The target is a bacterial PemK/MazF family toxin from a type II toxin-antitoxin system. Its surface mixes greasy patches with charged side chains, so a binder must cover the former without stranding the latter away from water or a partner.

Target sequence: MKRATPFQPVPGDIVFCKFPEALAATCPGPKIRPALVVDVSKDGNRVYVAYGTSQRTEQLYPGEFRVDDAASMEMAGLCKPTKFALCRKHWLALNEEWFVVPHKRRFGQCPKMGELSESLAPHMARAVETMRAARF

Starting binder, a 75-residue minibinder: MSFSELLKLVAEYDSDDFIRLMKLVAEYLESKGGKLLAGLSPEEIETLEIAIGEYLEIREDESEDEEERRRRRAA

A model of the two together, with the target as the first chain:
């Protein structure tokens, strides 16, 4: 009998996952990276995650926002300035094919790295505005 | 607007349009097609230029990641 409580992500969690590459959306990506949880399915078996990267964080495309202050980075479990792309999201099955336990195990045997700070709400709101404005 | 209301709005935004746009940009660039630009308004051209820029950044990032993996295997 399993005694451990299953991990159940919530919107705002930062998770460590094999995020799909841009042209291979159905395959686990080769690089494990932070992703922002924005939704969870009713049965809890799938998670809607937005792309995160520490690459080229000086450039923000529509729908992107940056996490680069020390307090927010620590709360999110990020060791580098990072940006999240709210236009680039996938529903991923909550299993080991897609998700990885971070080395630090700050939250135990689960993929969670941290949480997005509520202080970033204005940054995320601006990203939502640019995401909506950029619809082709 | 509260933080959780913002997250809900983000979840309701369908990203299928983004995926289709990235595939369209990829096909345009591979075909060296100028035909996509024909008949577009100035606003549509600006949007497309931004999308091309974003696509190229994504592909450069992925190329850098693959190069890093190759170096790790060689080490």
């Amino acid at each position: 009998m399993k005694r451990a409580t299953p991990f159940q992500p919530v919107p705002g969690d930062i998770v460590f996952c094999k995020f799909p590459e841009a042209l291979a959306a159905t395959c686990p990506g080769p690089k494990i990276r932070p992703a922002l949880v924005v939704d969870v399915s009713k049965d809890g078996n799938r998670v809607y995650v937005a792309y995160g990267t520490s690459q080229r964080t000086e450039q923000l495309y529509p729908g992107e926002f940056r996490v680069d202050d020390a307090a927010s980075m620590e709360m999110a479990g990020l060791c580098k300035p990072t940006k999240f792309a709210l236009c680039r999201k996938h529903w991923l099955a909550l299993n080991e094919e897609w998700f990885v336990v971070p080395h630090k195990r700050r939250f135990g045997q689960c993929p969670k790295m941290g949480e997005l700070s509520e202080s970033l709400a204005p940054h995320m709101a601006r990203a939502v505005e640019t995401m909506r404005a950029a619809r082709f | 607007m509260s933080f959780s209301e913002l997250l809900k709005l983000v979840a309701e935004y369908d990203s299928d349009d983004f995926i289709r746009l990235m595939k369209l940009v990829a096909e345009y660039l591979e075909s060296k097609g100028g035909k996509l630009l024909a008949g577009l308004s100035p606003e549509e051209i600006e949007t497309l230029e931004i999308a091309i820029g974003e696509y190229l950044e994504i592909r450069e990032d992925e190329s850098e990641d693959e190069e890093e993996r190759r170096r790790r295997r060689a080490a």

Every structure and binding outcome here is computed, not measured. Each variant is built on, and compared with, the best design so far, called the incumbent. Replacements are always in the binder, and target residues are marked as such.

Problem: Binder F3 packs against target L116, S117, E118, A121 and M124, T47 against target F136, and E64 pairs with target R56. F3S+T47A+E64L would impair predicted recognition. True?

Solution: True, predicted recognition is impaired. A47 still meets target F136, but S3 only hydrogen-bonds to target E118, and L64 has no steady partner. Lost aromatic packing and lost charge pairing may both contribute.

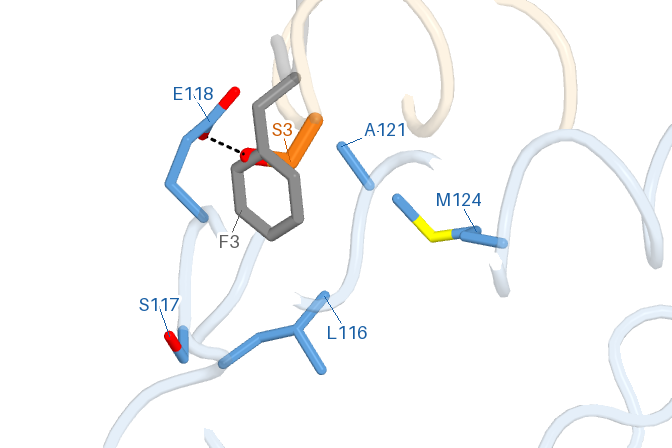
F3S beside target L116, E118, A121 and M124, with the old side chain gray, the new one orange and target residues blue. In every panel, a dashed line is a polar contact in that particular model; the discussion ignores those that don't recur across predictions.

Problem: Binder Y13 rests on target C87 and M131, while E64 pairs with target R56. Would Y13M+E64Q lose grip in the model?

Solution: Yes, its predicted grip loosens. M13 keeps a backbone hydrogen bond to target K89 and packs on target V128, M131 and R132, but neutral Q64 forms no salt bridge, plausibly part of the cost.

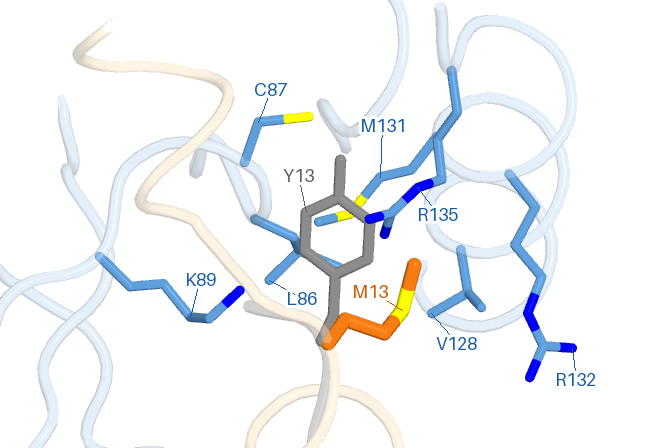
Y13M near target C87, K89, V128, M131 and R132.

Problem: Binder L48, in helix 4, grazes target F136. Is L48M expected to stick better?

Solution: No, predicted binding stays roughly where it was, and the incumbent remains. M48 has no steady contact, suggesting a peripheral position.

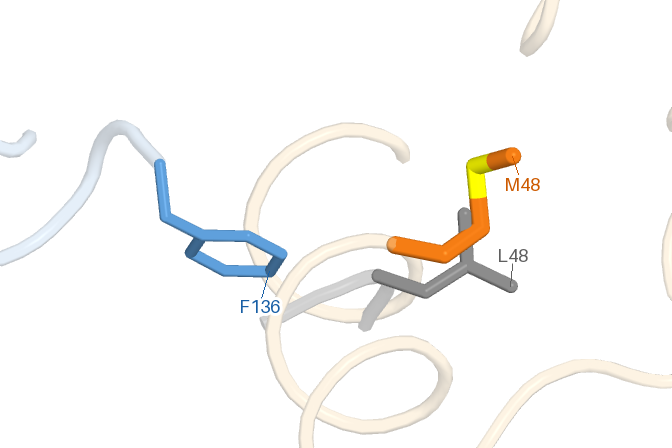
L48M near target F136.

Problem: Binder E44 and R59 brush target F136 and L23, respectively. E62 pairs with target R88 and hydrogen-bonds to the target's A22 backbone. Is predicted binding diminished in E44H+R59H+E62D?

Solution: Yes, it is predicted to be greatly diminished, and no reliable complex emerges. Shorter aspartate may not reach glutamate's partners, though the histidines cannot be cleared.

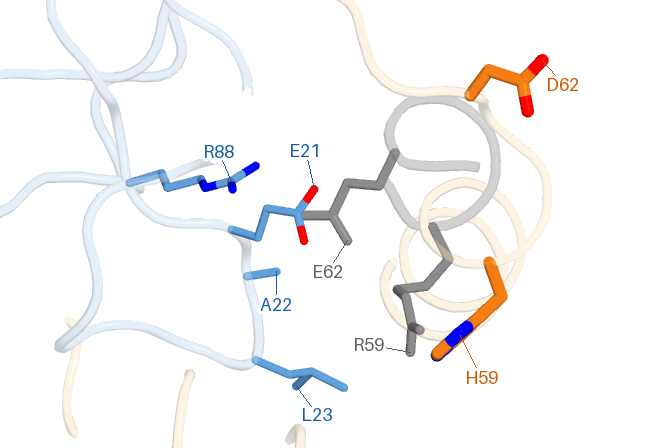
E62D and R59H, laid onto the earlier design's pose, near target E21, A22, L23 and R88.

Problem: Binder F18 packs on target C87 and R88, and the G53 backbone hydrogen-bonds to target Y61. Tell me whether F18Y+G53P gains or loses predicted affinity.

Solution: It gains substantially in predicted affinity and becomes the incumbent. Both positions keep their contacts, and binder Y18, Y13 and D17 now pack on target F136. Enclosing that ring may help, as may proline's restriction of the backbone; this variant cannot separate them.

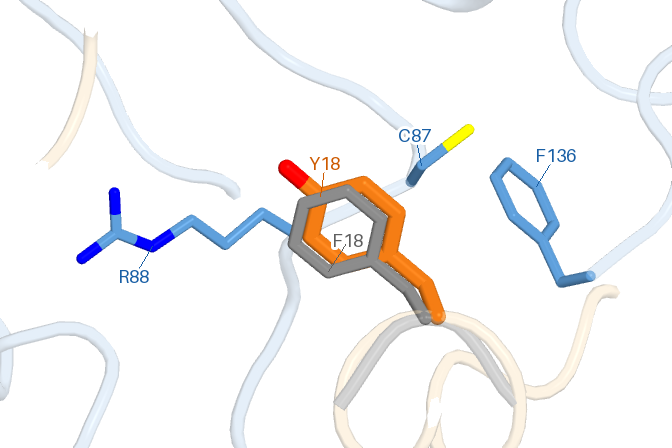
F18Y beside target C87, R88 and F136.

Problem: Binder L9 skims target V128 and R132. E54 lies on target Y61, near the like-charged target E64. L9A+E54M would impair predicted recognition. True?

Solution: Not true; predicted recognition stays steady, and neither replacement is kept. M54 removes the repulsion and reaches target F136, but binder Y13 and D17 leave that ring, perhaps cancelling the benefit.

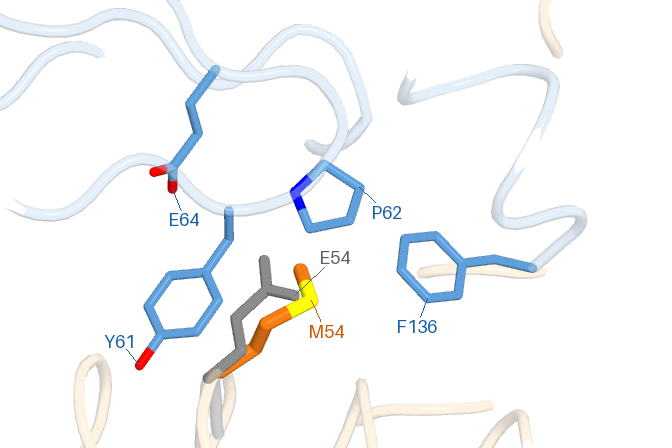
E54M near target Y61, E64 and F136.

Problem: Binder L7 sits against target P11 and M124, and R69 against target P30. Would L7I+R69Y lose grip in the model?

Solution: Yes, its predicted grip loosens sharply, leaving no dependable pose. Isoleucine branches close to the backbone and may fit poorly here, but R69Y could also be responsible.

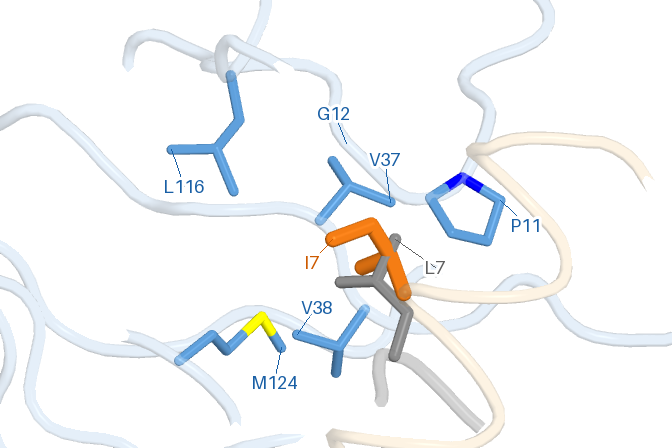
L7I near target P11, V38 and M124.

Problem: Binder T47 is marginal at target R135 and F136, and E54 lies on target Y61. D65 pairs with target K31 and R33 and hydrogen-bonds to target Q55. Is T47A+E54M+D65S expected to stick better?

Solution: No, predicted binding is much worse. A47 and S65 lack steady contacts, although binder D61 picks up the salt bridges. Since E54M was tolerated alongside L9A, suspicion falls on losing the aspartate or the threonine.

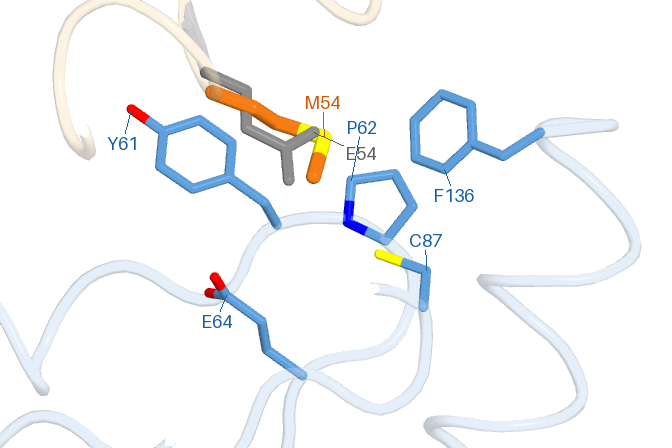
E54M near target Y61, P62, E64 and F136.

Problem: Binder A11 fits against target V38 and D39, D14 grazes target Y48, and E57 contacts target R56 and Y61 while pairing with target K83. Is predicted binding diminished in A11H+D14Y+E57T?

Solution: Yes, the predicted loss is large. H11 shifts onto target D39, Y48 and W91, Y14 finds no lasting partner, and T57 retains only target Y61. The missing salt bridge and extra bulk at 11 are plausible causes.

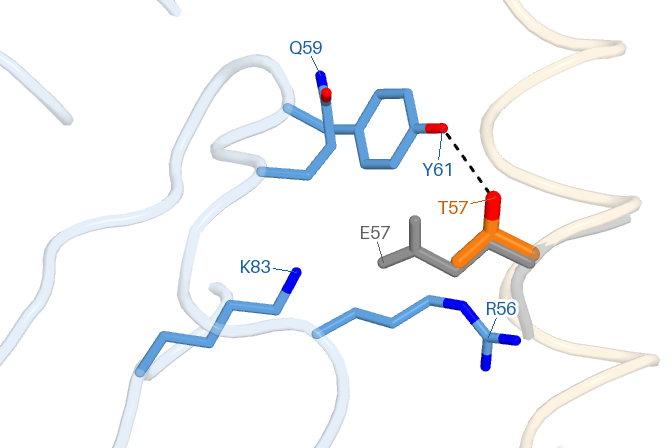
E57T near target R56, Y61 and K83.

Problem: Binder L7 contacts target P11 and M124, I58 brushes target A22 and R88, and D61 engages target Q55 and R56. Tell me whether L7M+I58L+D61T gains or loses predicted affinity.

Solution: It loses predicted affinity. M7 adds target L36 and V38, and L58 packs on target A22, but binder F3 slips off target S117 and M124. T61 trades the salt bridge to target R56 for a hydrogen bond. Added packing apparently cannot offset these losses.

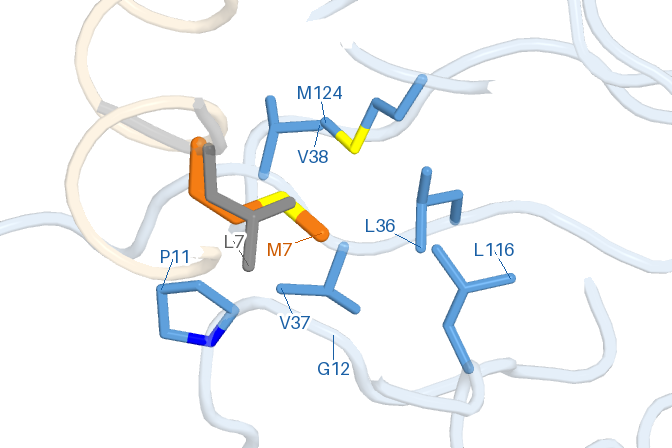
L7M near target P11, L36, V38 and M124.

Problem: Binder L7 lies on target P11 and M124, S15 hydrogen-bonds with target Y48, C87 and K89, and D61 pairs with target R56. L7V+S15Y+D61F would impair predicted recognition. True?

Solution: True, predicted recognition is severely impaired, with no trustworthy docking. Valine shortens a packing side chain while large rings displace small polar groups; any of these could be responsible.

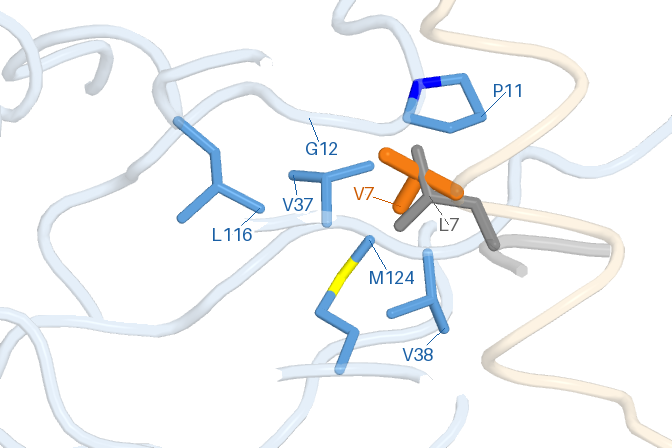
L7V near target P11, V38 and M124.

Problem: Binder F3 covers the patch around target A121, M22 skims target L23, and E62 pairs with target R88. Would F3H+M22I+E62R lose grip in the model?

Solution: Yes, its predicted grip loosens drastically, and its placement is uncertain. In the incumbent's pose, arginine would face a like charge and polar histidine a largely greasy patch, both likely penalties.

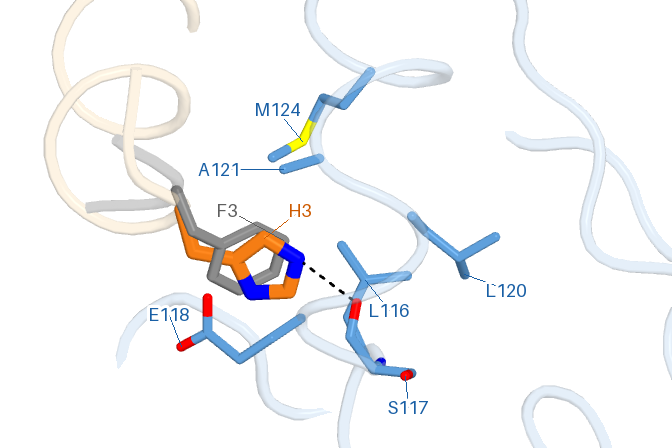
F3H near target L116, E118, A121 and M124.

Problem: Binder D17, in helix 2, packs on target F136. Is D17R expected to stick better?

Solution: Yes, predicted binding improves, making this the incumbent. R17 keeps the packing and hydrogen-bonds to the target's F136 backbone. That residue ends the chain shown, so a positive side chain probably suits its terminal carboxylate better than an acid does.

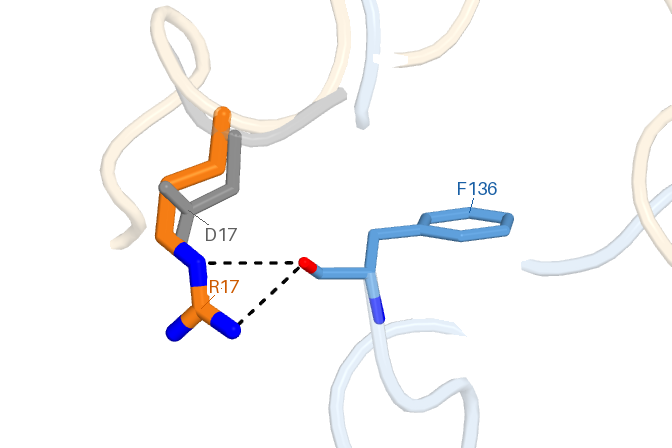
D17R beside target F136.

Problem: Binder L6 packs on target A121, M124 and A125, L48 has no steady partner, and E54 lies near target Y61 and E64. Is predicted binding diminished in L6I+L48F+E54Q?

Solution: No; predicted binding is enhanced, and the variant becomes the incumbent. I6 keeps the same partners, F48 stays unengaged, and Q54 hydrogen-bonds to target E64. Binder Y13 regains target F136 as R17 stops packing there. Turning repulsion into a hydrogen bond is an attractive explanation, but is not isolated.

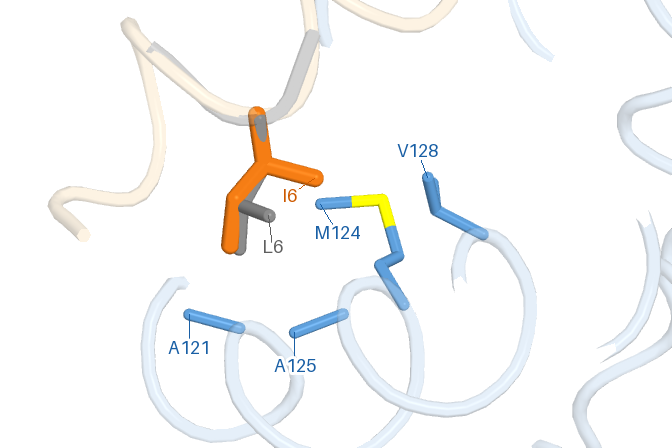
L6I beside target A121, M124 and A125.

Problem: Binder Y55 rests on target L23, and R69 on target P30. Tell me whether Y55M+R69Y gains or loses predicted affinity.

Solution: It loses predicted affinity. M55 keeps its partner, but Y69 only skims target P30, and hydrogen bonds rearrange elsewhere. Arginine may suit this basic region through reach rather than charge, though Y55M could account for the loss.

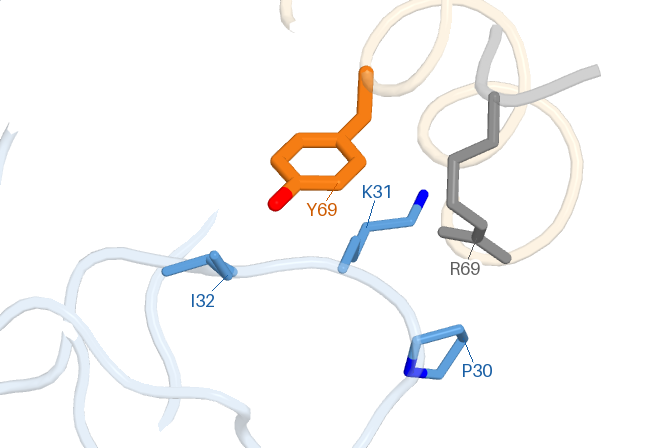
R69Y near target P30 and K31, with the old binder laid onto the new pose.

Problem: Binder T47 now hydrogen-bonds to the target's A134 backbone and packs on target F136. T47N would impair predicted recognition. True?

Solution: True, predicted recognition is impaired. N47 bonds to the backbones of target A134 and R135 but leaves the ring. Threonine's combination of hydroxyl and methyl seems to matter more than extra hydrogen bonding.

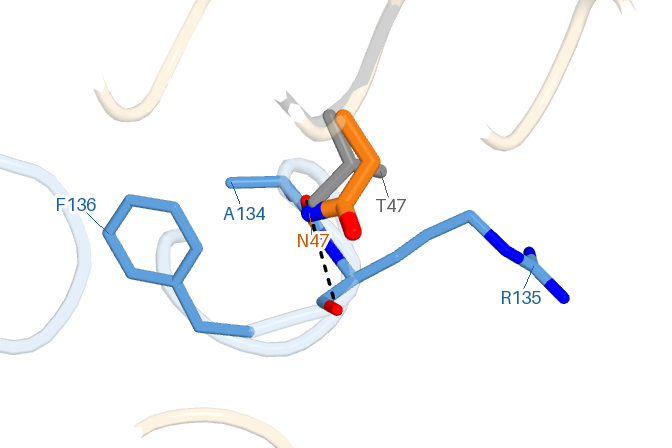
T47N near target A134, R135 and F136.

Problem: Binder Y18 packs on target C87, R88 and F136. Would Y18F lose grip in the model?

Solution: No, its predicted grip stays about the same, and the incumbent keeps Y18. F18 retains those contacts, so the hydroxyl looks dispensable. This points toward G53P as the source of the earlier gain, although the background has since changed.

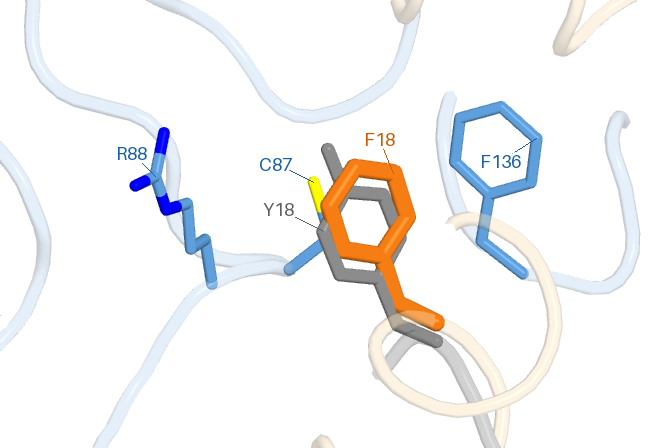
Y18F beside target C87, R88 and F136.

Problem: Binder L7 contacts target P11 and M124, V10 packs on target V38, L86 and K89, and R69 on target P30. Is L7M+V10A+R69W expected to stick better?

Solution: No, predicted binding is worse. M7 reaches target V38, but A10 keeps only its packing on target L86 and backbone bond to target K89, while W69 hardly meets target P30. Thinner packing at 10 and 69 may explain the decline.

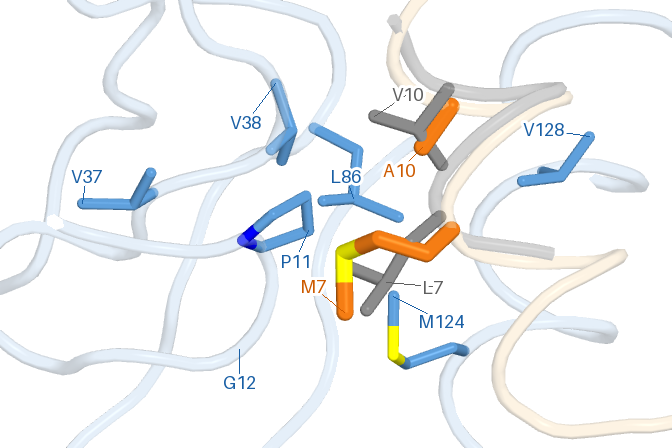
L7M and V10A near target P11, V38, L86 and M124.

The best design carries L6I+D17R+F18Y+L48F+G53P+E54Q. It has a confidently modelled interface and is predicted to bind far better than the start.

Final sequence: MSFSEILKLVAEYDSDRYIRLMKLVAEYLESKGGKLLAGLSPEEIETFEIAIPQYLEIREDESEDEEERRRRRAA

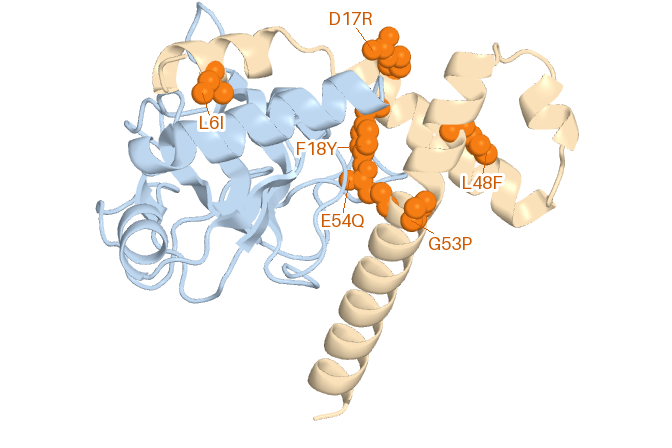
The final complex, with the target pale blue, the binder pale orange and side chains that differ from the start as orange spheres.

The predictions favor a hydrophobic face on binder helix 1, with F3, I6, L7 and V10 covering the target around P11, V38, A121 and M124. Beside it, small A11 and S15 fit near target V38 and K89. Around target F136, they favor aromatic rings at binder 13 and 18, arginine over aspartate at 17, and threonine at 47. Binder P53 and neutral Q54 suit the region of target Y61 and E64.

Along helix 4, the predictions favor keeping binder acids E57, D61, E62, E64 and D65 opposite target K83, R56, R88, K31 and R33, with R69 against target P30. They disfavor removing those charges, putting polar residues at binder 3, replacing L7, or enlarging 11 and 15. These cautions come from combined replacements, so they are less certain than the single-replacement lessons at 17, 18 and 47.